The target is the exodeoxyribonuclease 7 small subunit from Bradyrhizobium sp.

Target sequence: MADNTVADVKKLSFERAIEELESIVKRLEDGKVPLEESVTIYERGEALKRRCEELLRQAEARVEKITTDASGRATGTAPLDVQ

Starting minibinder sequence: SLDPLHRDILPVQEALAGMAADFTKKAKNTLNRAVKTVKKYLKTKKDPAKSMRKIVKLEKQAVKALEKVPHEGAQRIANMIKKLIGAGEELLNS

Modelled complex:
């Protein structure tokens, strides 16, 4: 249990990850987190941040490829990475 | 030709609709209408420019809804949709 406190984060949807991250931030801001839990909660919050960022970056990369391909078609310039 | 853009944006619009749902139901619903428009065009192949103009209009509506949400994640989703709008407008003008 303790060693895998963040293992499930890699499976979370964006919705679940952002909801939990916001809850963790509020708990930390309120200053009511017991010392024993503080390290674990901080580590989970950091993992949730990385998960949300990963999902957003994946979507952004797909969008960038679409825009590059469209610009190449509009100007007659081939994309750098052809599929 | 507008066919490759219709094909390429479909899976991305579906993903963005799912992410947008976390912030605003209006953006989710509007993006799903754009998804339906893409699917209709890919099935019928009728009026590609009209189809793309409708998709761009719906994407603009989704951006407006997301820009009202005071959250960095929502703004990043809106920025991605703006890039899709740009791609559509660029090909419509070419």
């Amino acid at each position: 249990m303790a060693d895998n406190t963040v293992a499930d984060v890699k499976k979370l949807s964006f919705e679940r990850a952002i909801e939990e991250l916001e809850s963790i931030v509020k708990r930390l801001e309120d200053g009511k987190v017991p010392l024993e839990e503080s390290v674990t909660i901080y580590e989970r919050g950091e993992a949730l941040k990385r998960r949300c960022e990963e999902l957003l970056r994946q979507a952004e990369a797909r969008v960038e490829k679409i825009t590059t391909d469209a610009s190449g078609r509009a100007t007659g310039t081939a994309p750098l990475d052809v599929q | 030709s507008l066919d490759p853009l219709h094909r390429d944006i479909l899976p991305v619009q579906e993903a963005l609709a799912g992410m947008a749902a976390d912030f605003t139901k209006k953006a989710k619903n509007t993006l799903n209408r754009a998804v339906k428009t893409v699917k209709k065009y890919l099935k019928t192949k009728k009026d590609p420019a009209k189809s793309m103009r409708k998709i761009v209009k719906l994407e603009k509506q989704a951006v407006k809804a997301l820009e009202k949400v005071p959250h960095e994640g929502a703004q990043r989703i809106a920025n991605m949709i703006k890039k899709l709008i740009g791609a559509g407008e660029e090909l419509l003008n070419s």

All structures and effects on binding described here are computed rather than measured, and may be mistaken.

## Round 1: Asp8Tyr, Asp22Asn, Leu91Asp

The binder's Asp8 touches target Ile66 and forms a salt bridge with Arg73. Its Asp22 sits near target Glu15, and its Leu91 rests against target Ala70, Arg73 and Ala74. What happens when Asp8Tyr, Asp22Asn and Leu91Asp come together?

The variant is a far poorer predicted binder than the start, with no reliable placement on the target. Losing a salt bridge and putting a charge against two alanines could both hurt, but the changes cannot be separated.

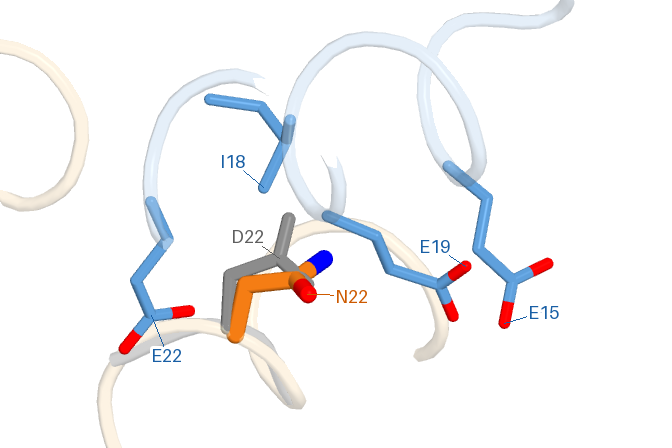
Asp22Asn near target Glu15, Ile18, Glu19 and Glu22, with the old binder overlaid on the new pose, the old side chain gray, the new one orange and target residues blue. Dashes in these pictures mark polar contacts in a single prediction; only those that persist from model to model count as bonds in the text.

## Round 2: Glu90Leu

In the binder's fourth helix, Glu90 lies against target Ser71 and Ala74 and hydrogen-bonds to the serine. Does Glu90Leu, which removes the polar group, matter?

It gives neither a better nor a poorer predicted binder, so the start stays. Leucine touches the same residues without the hydrogen bond, which suggests that the bond is worth little or that nonpolar contact makes up for it.

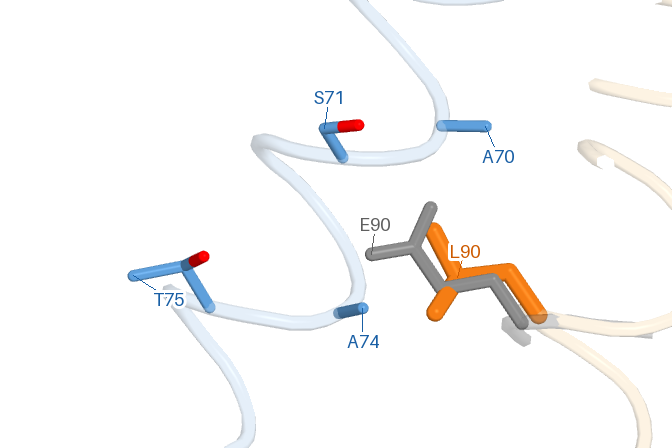
Glu90Leu beside target Ala70, Ser71, Ala74 and Thr75.

## Round 3: Ile9Tyr, His71Tyr, Met80Thr

Binder Ile9 meets target Ile66, the loop residue His71 grazes target Ile18, and Met80 covers target Ala59, Glu60 and Val63. How do Ile9Tyr, His71Tyr and Met80Thr fare?

Together they make a far poorer predicted binder, whose position is too uncertain for contacts to be read. A short, polar threonine may fail to cover methionine's patch, though either tyrosine could also be responsible.

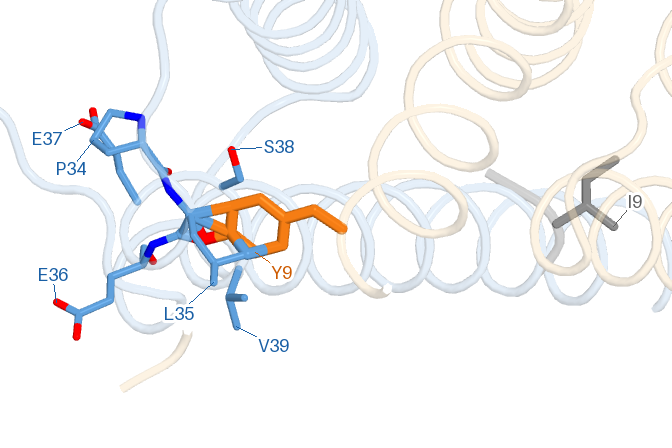
Ile9Tyr, with the old binder overlaid on the new pose and target Pro34 through Val39 drawn.

## Round 4: Ala87Ile

The methyl group of binder Ala87, in the fourth helix, sits against target Thr67. What does the extra nonpolar bulk of Ala87Ile do?

This change alone yields a far poorer predicted binder, and no dependable complex emerges. The helices probably approach too closely here to admit a branched side chain.

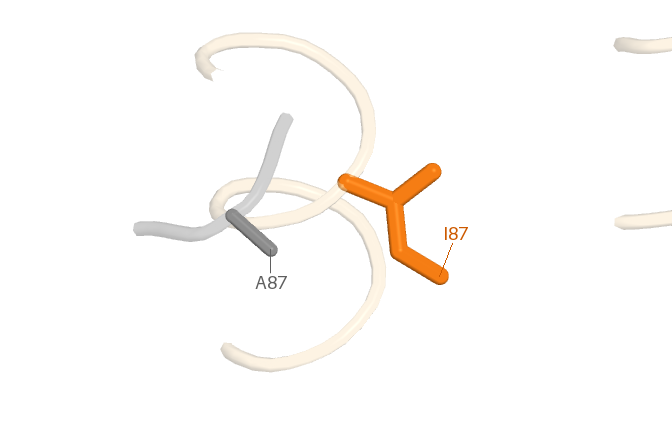
Ala87Ile, with the old binder overlaid on the new pose and no target residue near enough to draw.

## Round 5: Ile9Trp, Met80Val, Leu84Trp

Binder Ile9 and Leu84 share target Ile66, while Leu84 and Met80 share target Val63. What comes of reshaping this cluster with Ile9Trp, Met80Val and Leu84Trp?

The result is a far poorer predicted binder that cannot be placed with confidence. The new residues are all hydrophobic, so shape may be the trouble, although no single change can be blamed.

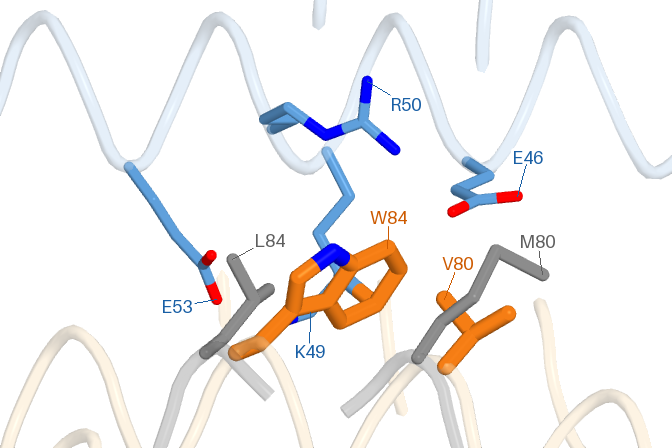
Leu84Trp and Met80Val, with the old binder overlaid on the new pose and target Glu46, Lys49, Arg50 and Glu53 drawn.

## Round 6: Leu5Gln, Val12Glu, Ala87Tyr

In the binder's first helix, Leu5 brushes target Ile66 and Arg73, and Val12 lies on target Arg62 and Ile66. Binder Ala87 faces target Thr67. Where do Leu5Gln, Val12Glu and Ala87Tyr lead?

They lead to a far poorer predicted binder with no settled pose, and the start remains the best design so far. Crowding at position 87 would agree with round 4, and a charge beside target Ile66 may add to the cost.

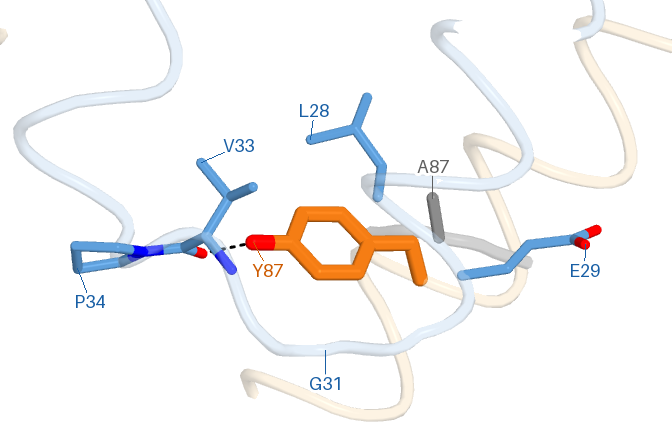
Ala87Tyr, with the old binder overlaid on the new pose and target Leu28, Glu29, Gly31, Val33 and Pro34 drawn.

## Round 7: Pro4Gln, Gly73Tyr, Glu90Leu

Binder Pro4 touches target Arg73, binder Gly73 in the fourth helix only just reaches target Leu56, and Glu90 meets target Ser71 and Ala74. What should we expect from Pro4Gln, Gly73Tyr and Glu90Leu?

This is a far better predicted binder, and all three changes carry forward. Tyr73 lies against target Phe14, Ile18, Cys52, Glu53 and Leu56, while Gln4 and Leu90 keep their predecessors' neighbors. Binder Arg76 loses a salt bridge to target Glu53. A ring filling a largely hydrophobic hollow is the likeliest explanation, especially as Glu90Leu alone is neutral, but this round does not isolate it.

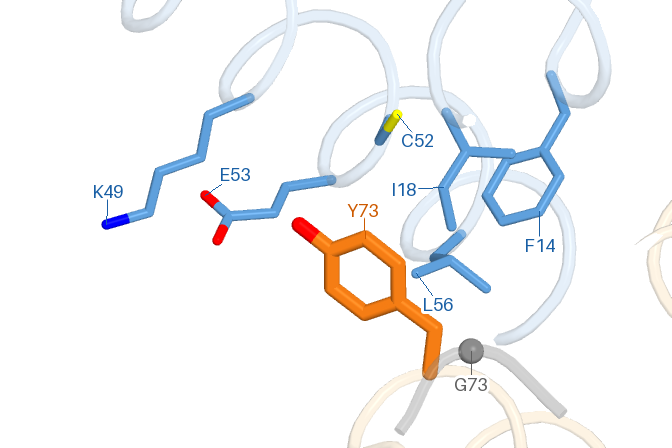
Gly73Tyr among target Phe14, Ile18, Lys49, Cys52, Glu53 and Leu56.

## Round 8: Met80Ile

Binder Met80 stretches across target Ala59, Glu60 and Val63. How does the shorter, branched side chain of Met80Ile compare?

It probably makes a poorer predicted binder, so methionine stays. Isoleucine keeps target Glu60 and Val63 but misses Ala59, although binder Val12 gains contacts nearby. Methionine's flexible reach may suit this surface better.

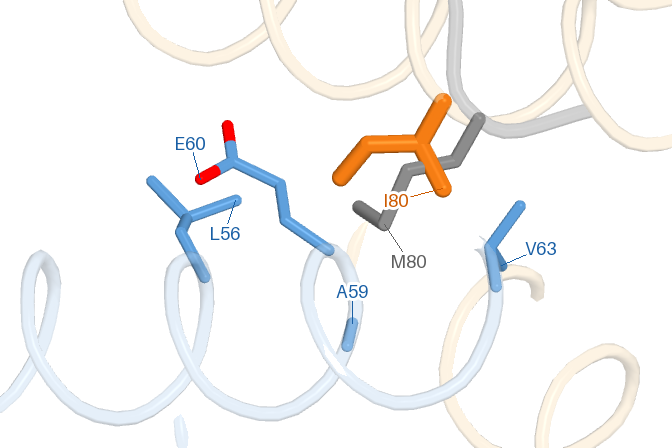
Met80Ile beside target Leu56, Ala59, Glu60 and Val63.

## Round 9: Ala15Thr

Ala15, in the binder's first helix, has no consistent contact with the target. Does Ala15Thr make any difference?

A slightly better predicted binder results, and it becomes the best design so far. Thr15 hydrogen-bonds to target Arg62. Such bonds compete with water, which may explain why the gain is small.

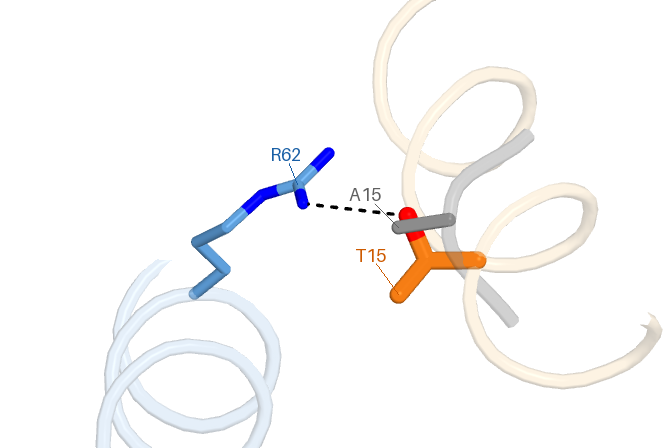
Ala15Thr beside target Arg62.

## Round 10: Asp8Trp, Pro11Gln, Glu72Arg

Binder Asp8 pairs with target Arg73 but also sits near the like charge of Asp69. Binder Pro11 skims target Arg62, and Glu72 has no regular partner. What is the net effect of Asp8Trp, Pro11Gln and Glu72Arg?

The variant is a poorer predicted binder and is set aside. Trp8 lies on target Ile66, Asp69 and Arg73, Gln11 makes a backbone hydrogen bond with target Arg62, and Arg72 pairs with target Glu53. However, the Asp8 salt bridge, the Thr15 hydrogen bond and the packing of binder Gln4 and Ile9 disappear, and these losses may outweigh the gains.

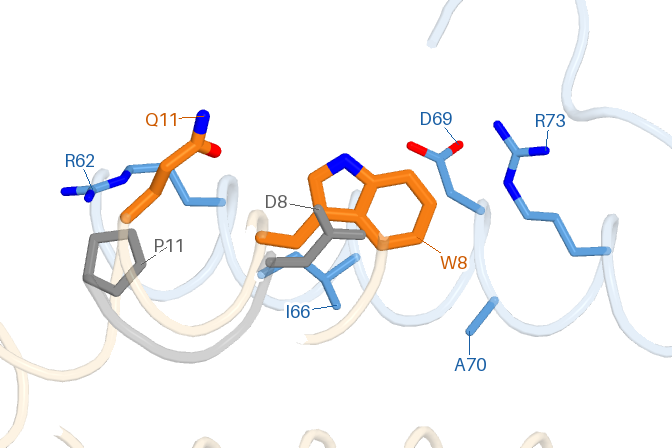
Asp8Trp and Pro11Gln near target Arg62, Ile66, Asp69, Ala70 and Arg73.

## Round 11: Tyr73Arg

Binder Tyr73 occupies the hollow around target Phe14, Ile18, Cys52 and Leu56, and hydrogen-bonds to Glu53. With that acid nearby, how does Tyr73Arg do?

Arginine makes a far poorer predicted binder. It still touches target Phe14, Ile18 and Leu56, but loses Cys52 and Glu53, and several contacts of the binder's first helix go too. The hollow seems to prefer an aromatic ring to a charge that is costly to bury.

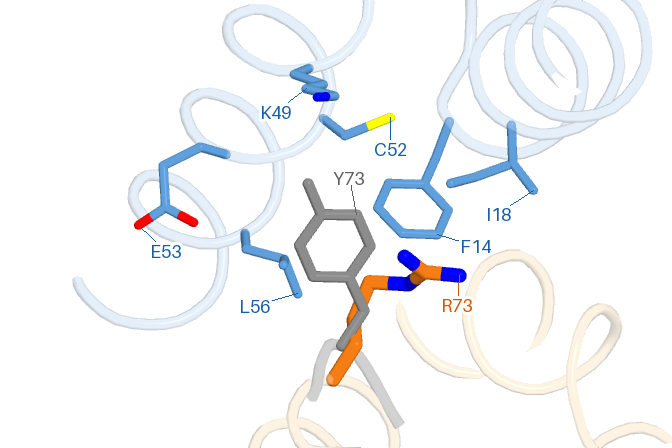
Tyr73Arg among target Phe14, Ile18, Lys49, Cys52, Glu53 and Leu56.

## Round 12: Met19Lys

From the binder's first helix, Met19 reaches target Phe14, Leu55, Leu56 and Ala59. What follows from Met19Lys, which keeps a long, flexible chain and adds a charge?

The design becomes a far poorer predicted binder, without a trustworthy pose. Those target side chains are all nonpolar, so lysine would presumably shed its water and find no partner in return.

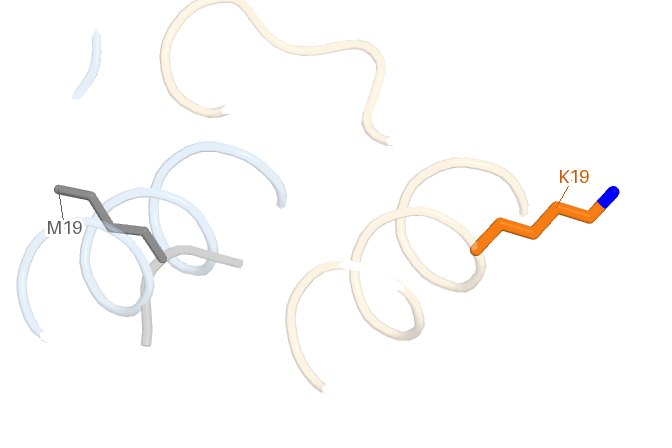
Met19Lys, with the old binder overlaid on the new pose and no target residue near enough to draw.

## Round 13: Ile9Tyr, Met80Leu, Leu91Gly

Binder Ile9 contacts target Ile66, Met80 spans target Ala59, Glu60 and Val63, and Leu91 covers target Ala70 and Ala74. How do Ile9Tyr, Met80Leu and Leu91Gly turn out?

They give a poorer predicted binder and are dropped. Leu80 keeps methionine's partners, but Tyr9 hardly reaches target Ile66 and Gly91 makes no lasting contact. Lost packing at positions 9 and 91 is a plausible cause, though Leu80 is not cleared.

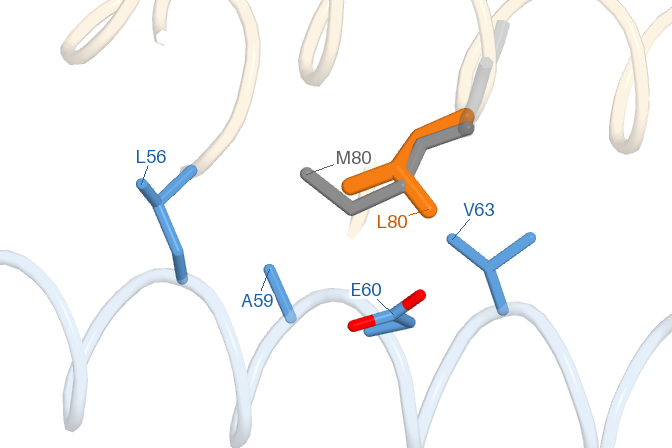
Met80Leu beside target Leu56, Ala59, Glu60 and Val63.

## Round 14: Tyr73Lys, Arg76Trp, Leu90Tyr

Along the binder's fourth helix, Tyr73 fills the hollow by target Phe14, Arg76 touches target Leu56 and pairs with Glu60, and Leu90 meets target Ser71 and Ala74. What about Tyr73Lys, Arg76Trp and Leu90Tyr?

This combination is a far poorer predicted binder, and its placement is unresolved. A charge at position 73 recalls round 11, but removing the Arg76 salt bridge or adding bulk could also contribute.

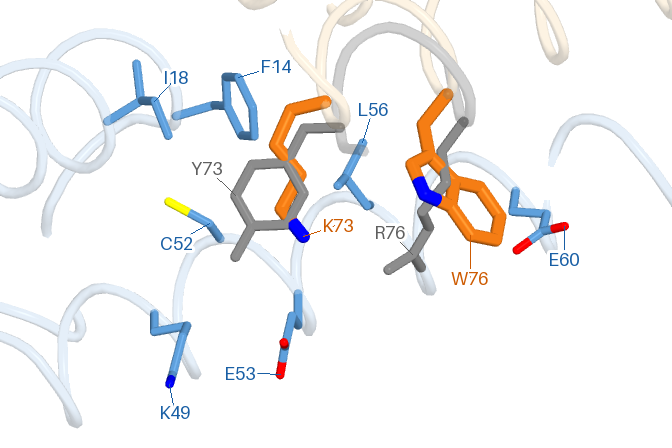
Tyr73Lys and Arg76Trp with target Phe14, Ile18, Cys52, Glu53, Leu56 and Glu60.

## Round 15: Asp22His

Binder Asp22, in the first helix, leans on target Ile18. Which way does Asp22His move the design?

It produces a better predicted binder and is kept. His22 touches target Ile18, Glu19 and Glu22, and both it and binder His71 hydrogen-bond to target Glu22. This stretch of the target is acidic, so removing a negative charge may matter at least as much as the new bonds.

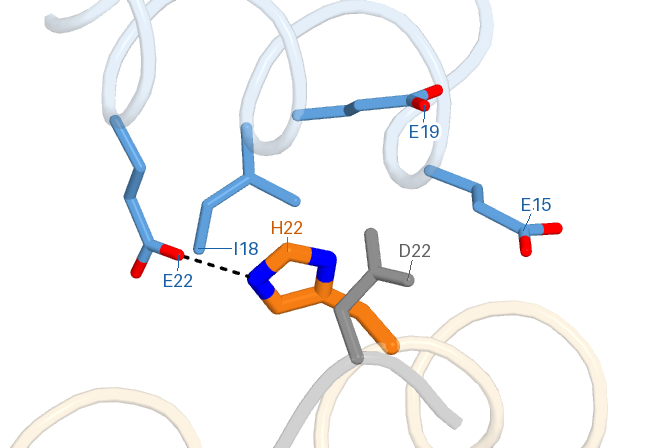
Asp22His beside target Glu15, Ile18, Glu19 and Glu22.

## Round 16: Leu84Tyr

Binder Leu84 nestles against target Val63 and Ile66. How does this site respond to the ring of Leu84Tyr?

The variant is about as good a predicted binder, and leucine stays. Tyr84 only brushes those residues, and the hydrogen bonds from binder Thr15 and His71 vanish. The contacts do not explain why this costs so little.

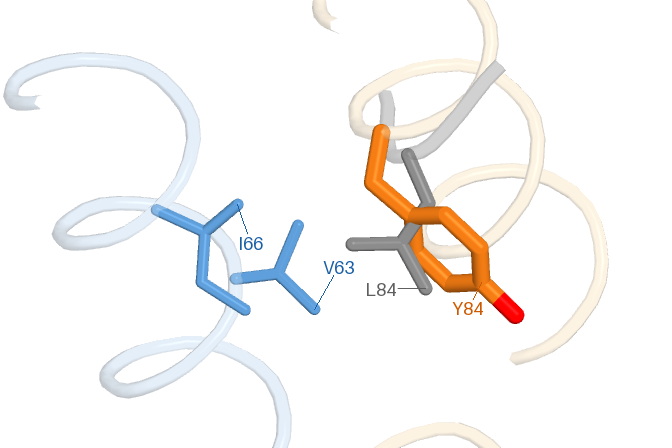
Leu84Tyr beside target Val63 and Ile66.

## Round 17: Arg7Gln, Gln13His, His22Ala

Binder Arg7 and Gln13 have no stable target contacts, whereas His22 touches target Ile18 and Glu19 and bonds to Glu22. What do Arg7Gln, Gln13His and His22Ala bring?

They leave a comparable predicted binder and are not carried forward. Gln7 and His13 remain unengaged, while Ala22 sits against target Phe14, Glu15 and Ile18. Although the changes come together, this supports the idea that round 15 gains mainly by removing aspartate.

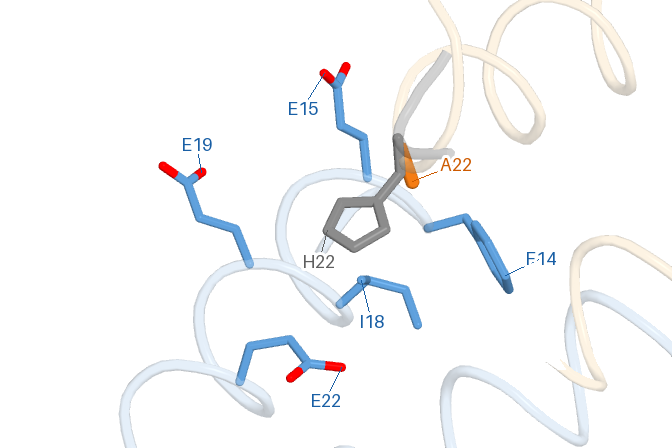
His22Ala near target Phe14, Glu15, Ile18, Glu19 and Glu22.

## Round 18: Leu5Gln, Asp8Trp, Tyr73Trp

Binder Leu5 grazes target Ile66, Asp8 touches that residue and pairs with target Arg73, and binder Tyr73 fills its hollow while bonding to target Glu53. How do Leu5Gln, Asp8Trp and Tyr73Trp compare?

As a predicted binder the design is essentially unchanged, so none is kept. Trp73 retains tyrosine's neighbors and adds target Leu21 and Lys49, without the hydrogen bond. Trp8 gives up the salt bridge and lies on target Ile66, Asp69, Pro79 and Leu80, while Gln5 remains marginal. The hollow appears to accept another aromatic residue, though gains and losses could be canceling.

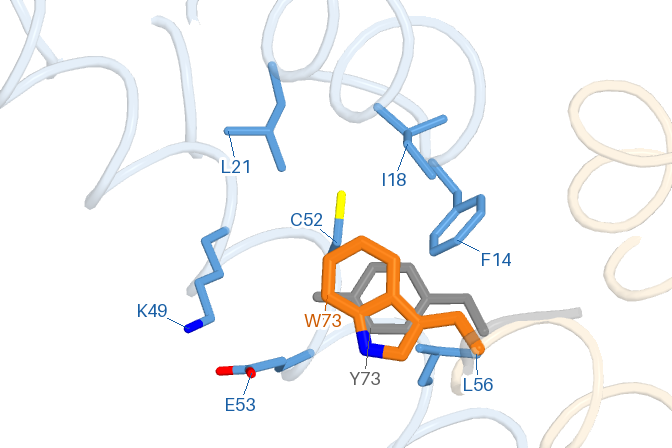
Tyr73Trp among target Phe14, Ile18, Leu21, Lys49, Cys52, Glu53 and Leu56.

## What the target wants

The best design overall comes from round 15. It carries Pro4Gln, Ala15Thr, Asp22His, Gly73Tyr and Glu90Leu, and is a far better predicted binder than the start.

Final sequence: SLDQLHRDILPVQETLAGMAAHFTKKAKNTLNRAVKTVKKYLKTKKDPAKSMRKIVKLEKQAVKALEKVPHEYAQRIANMIKKLIGAGELLLNS

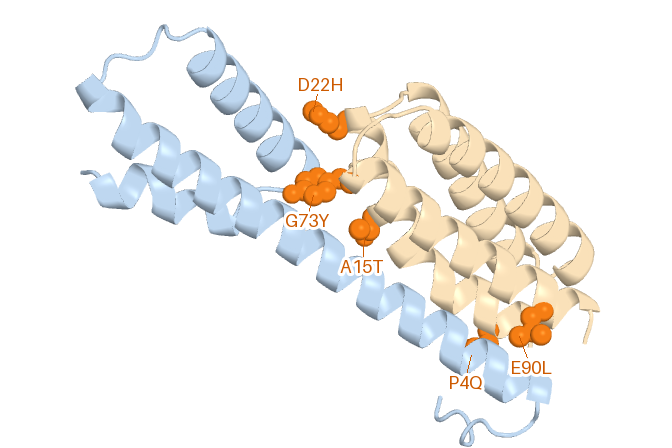
The whole final complex, with the target pale blue, the binder pale orange and side chains that differ from the start as orange spheres.

The binder's first and fourth helices carry the modelled interface. The predictions favor an aromatic ring at binder position 73, against target Phe14, Ile18, Cys52 and Leu56, with nonpolar Met19 nearby. They favor a small residue at 87, facing target Thr67, and probably methionine at 80. Binder Ile9, Val12, Leu84 and Leu91 cover the strip from target Val63 to Ala74. Position 84 tolerates tyrosine, and the case for keeping the others rests on combined changes.

At the edges, the predictions favor histidine or alanine at binder position 22 and, slightly, threonine at 15 to bond with target Arg62, while 90 accepts glutamate or leucine. They argue against positive charge at 19 or 73, bulk at 87, and an acid at 22 facing the target's glutamates.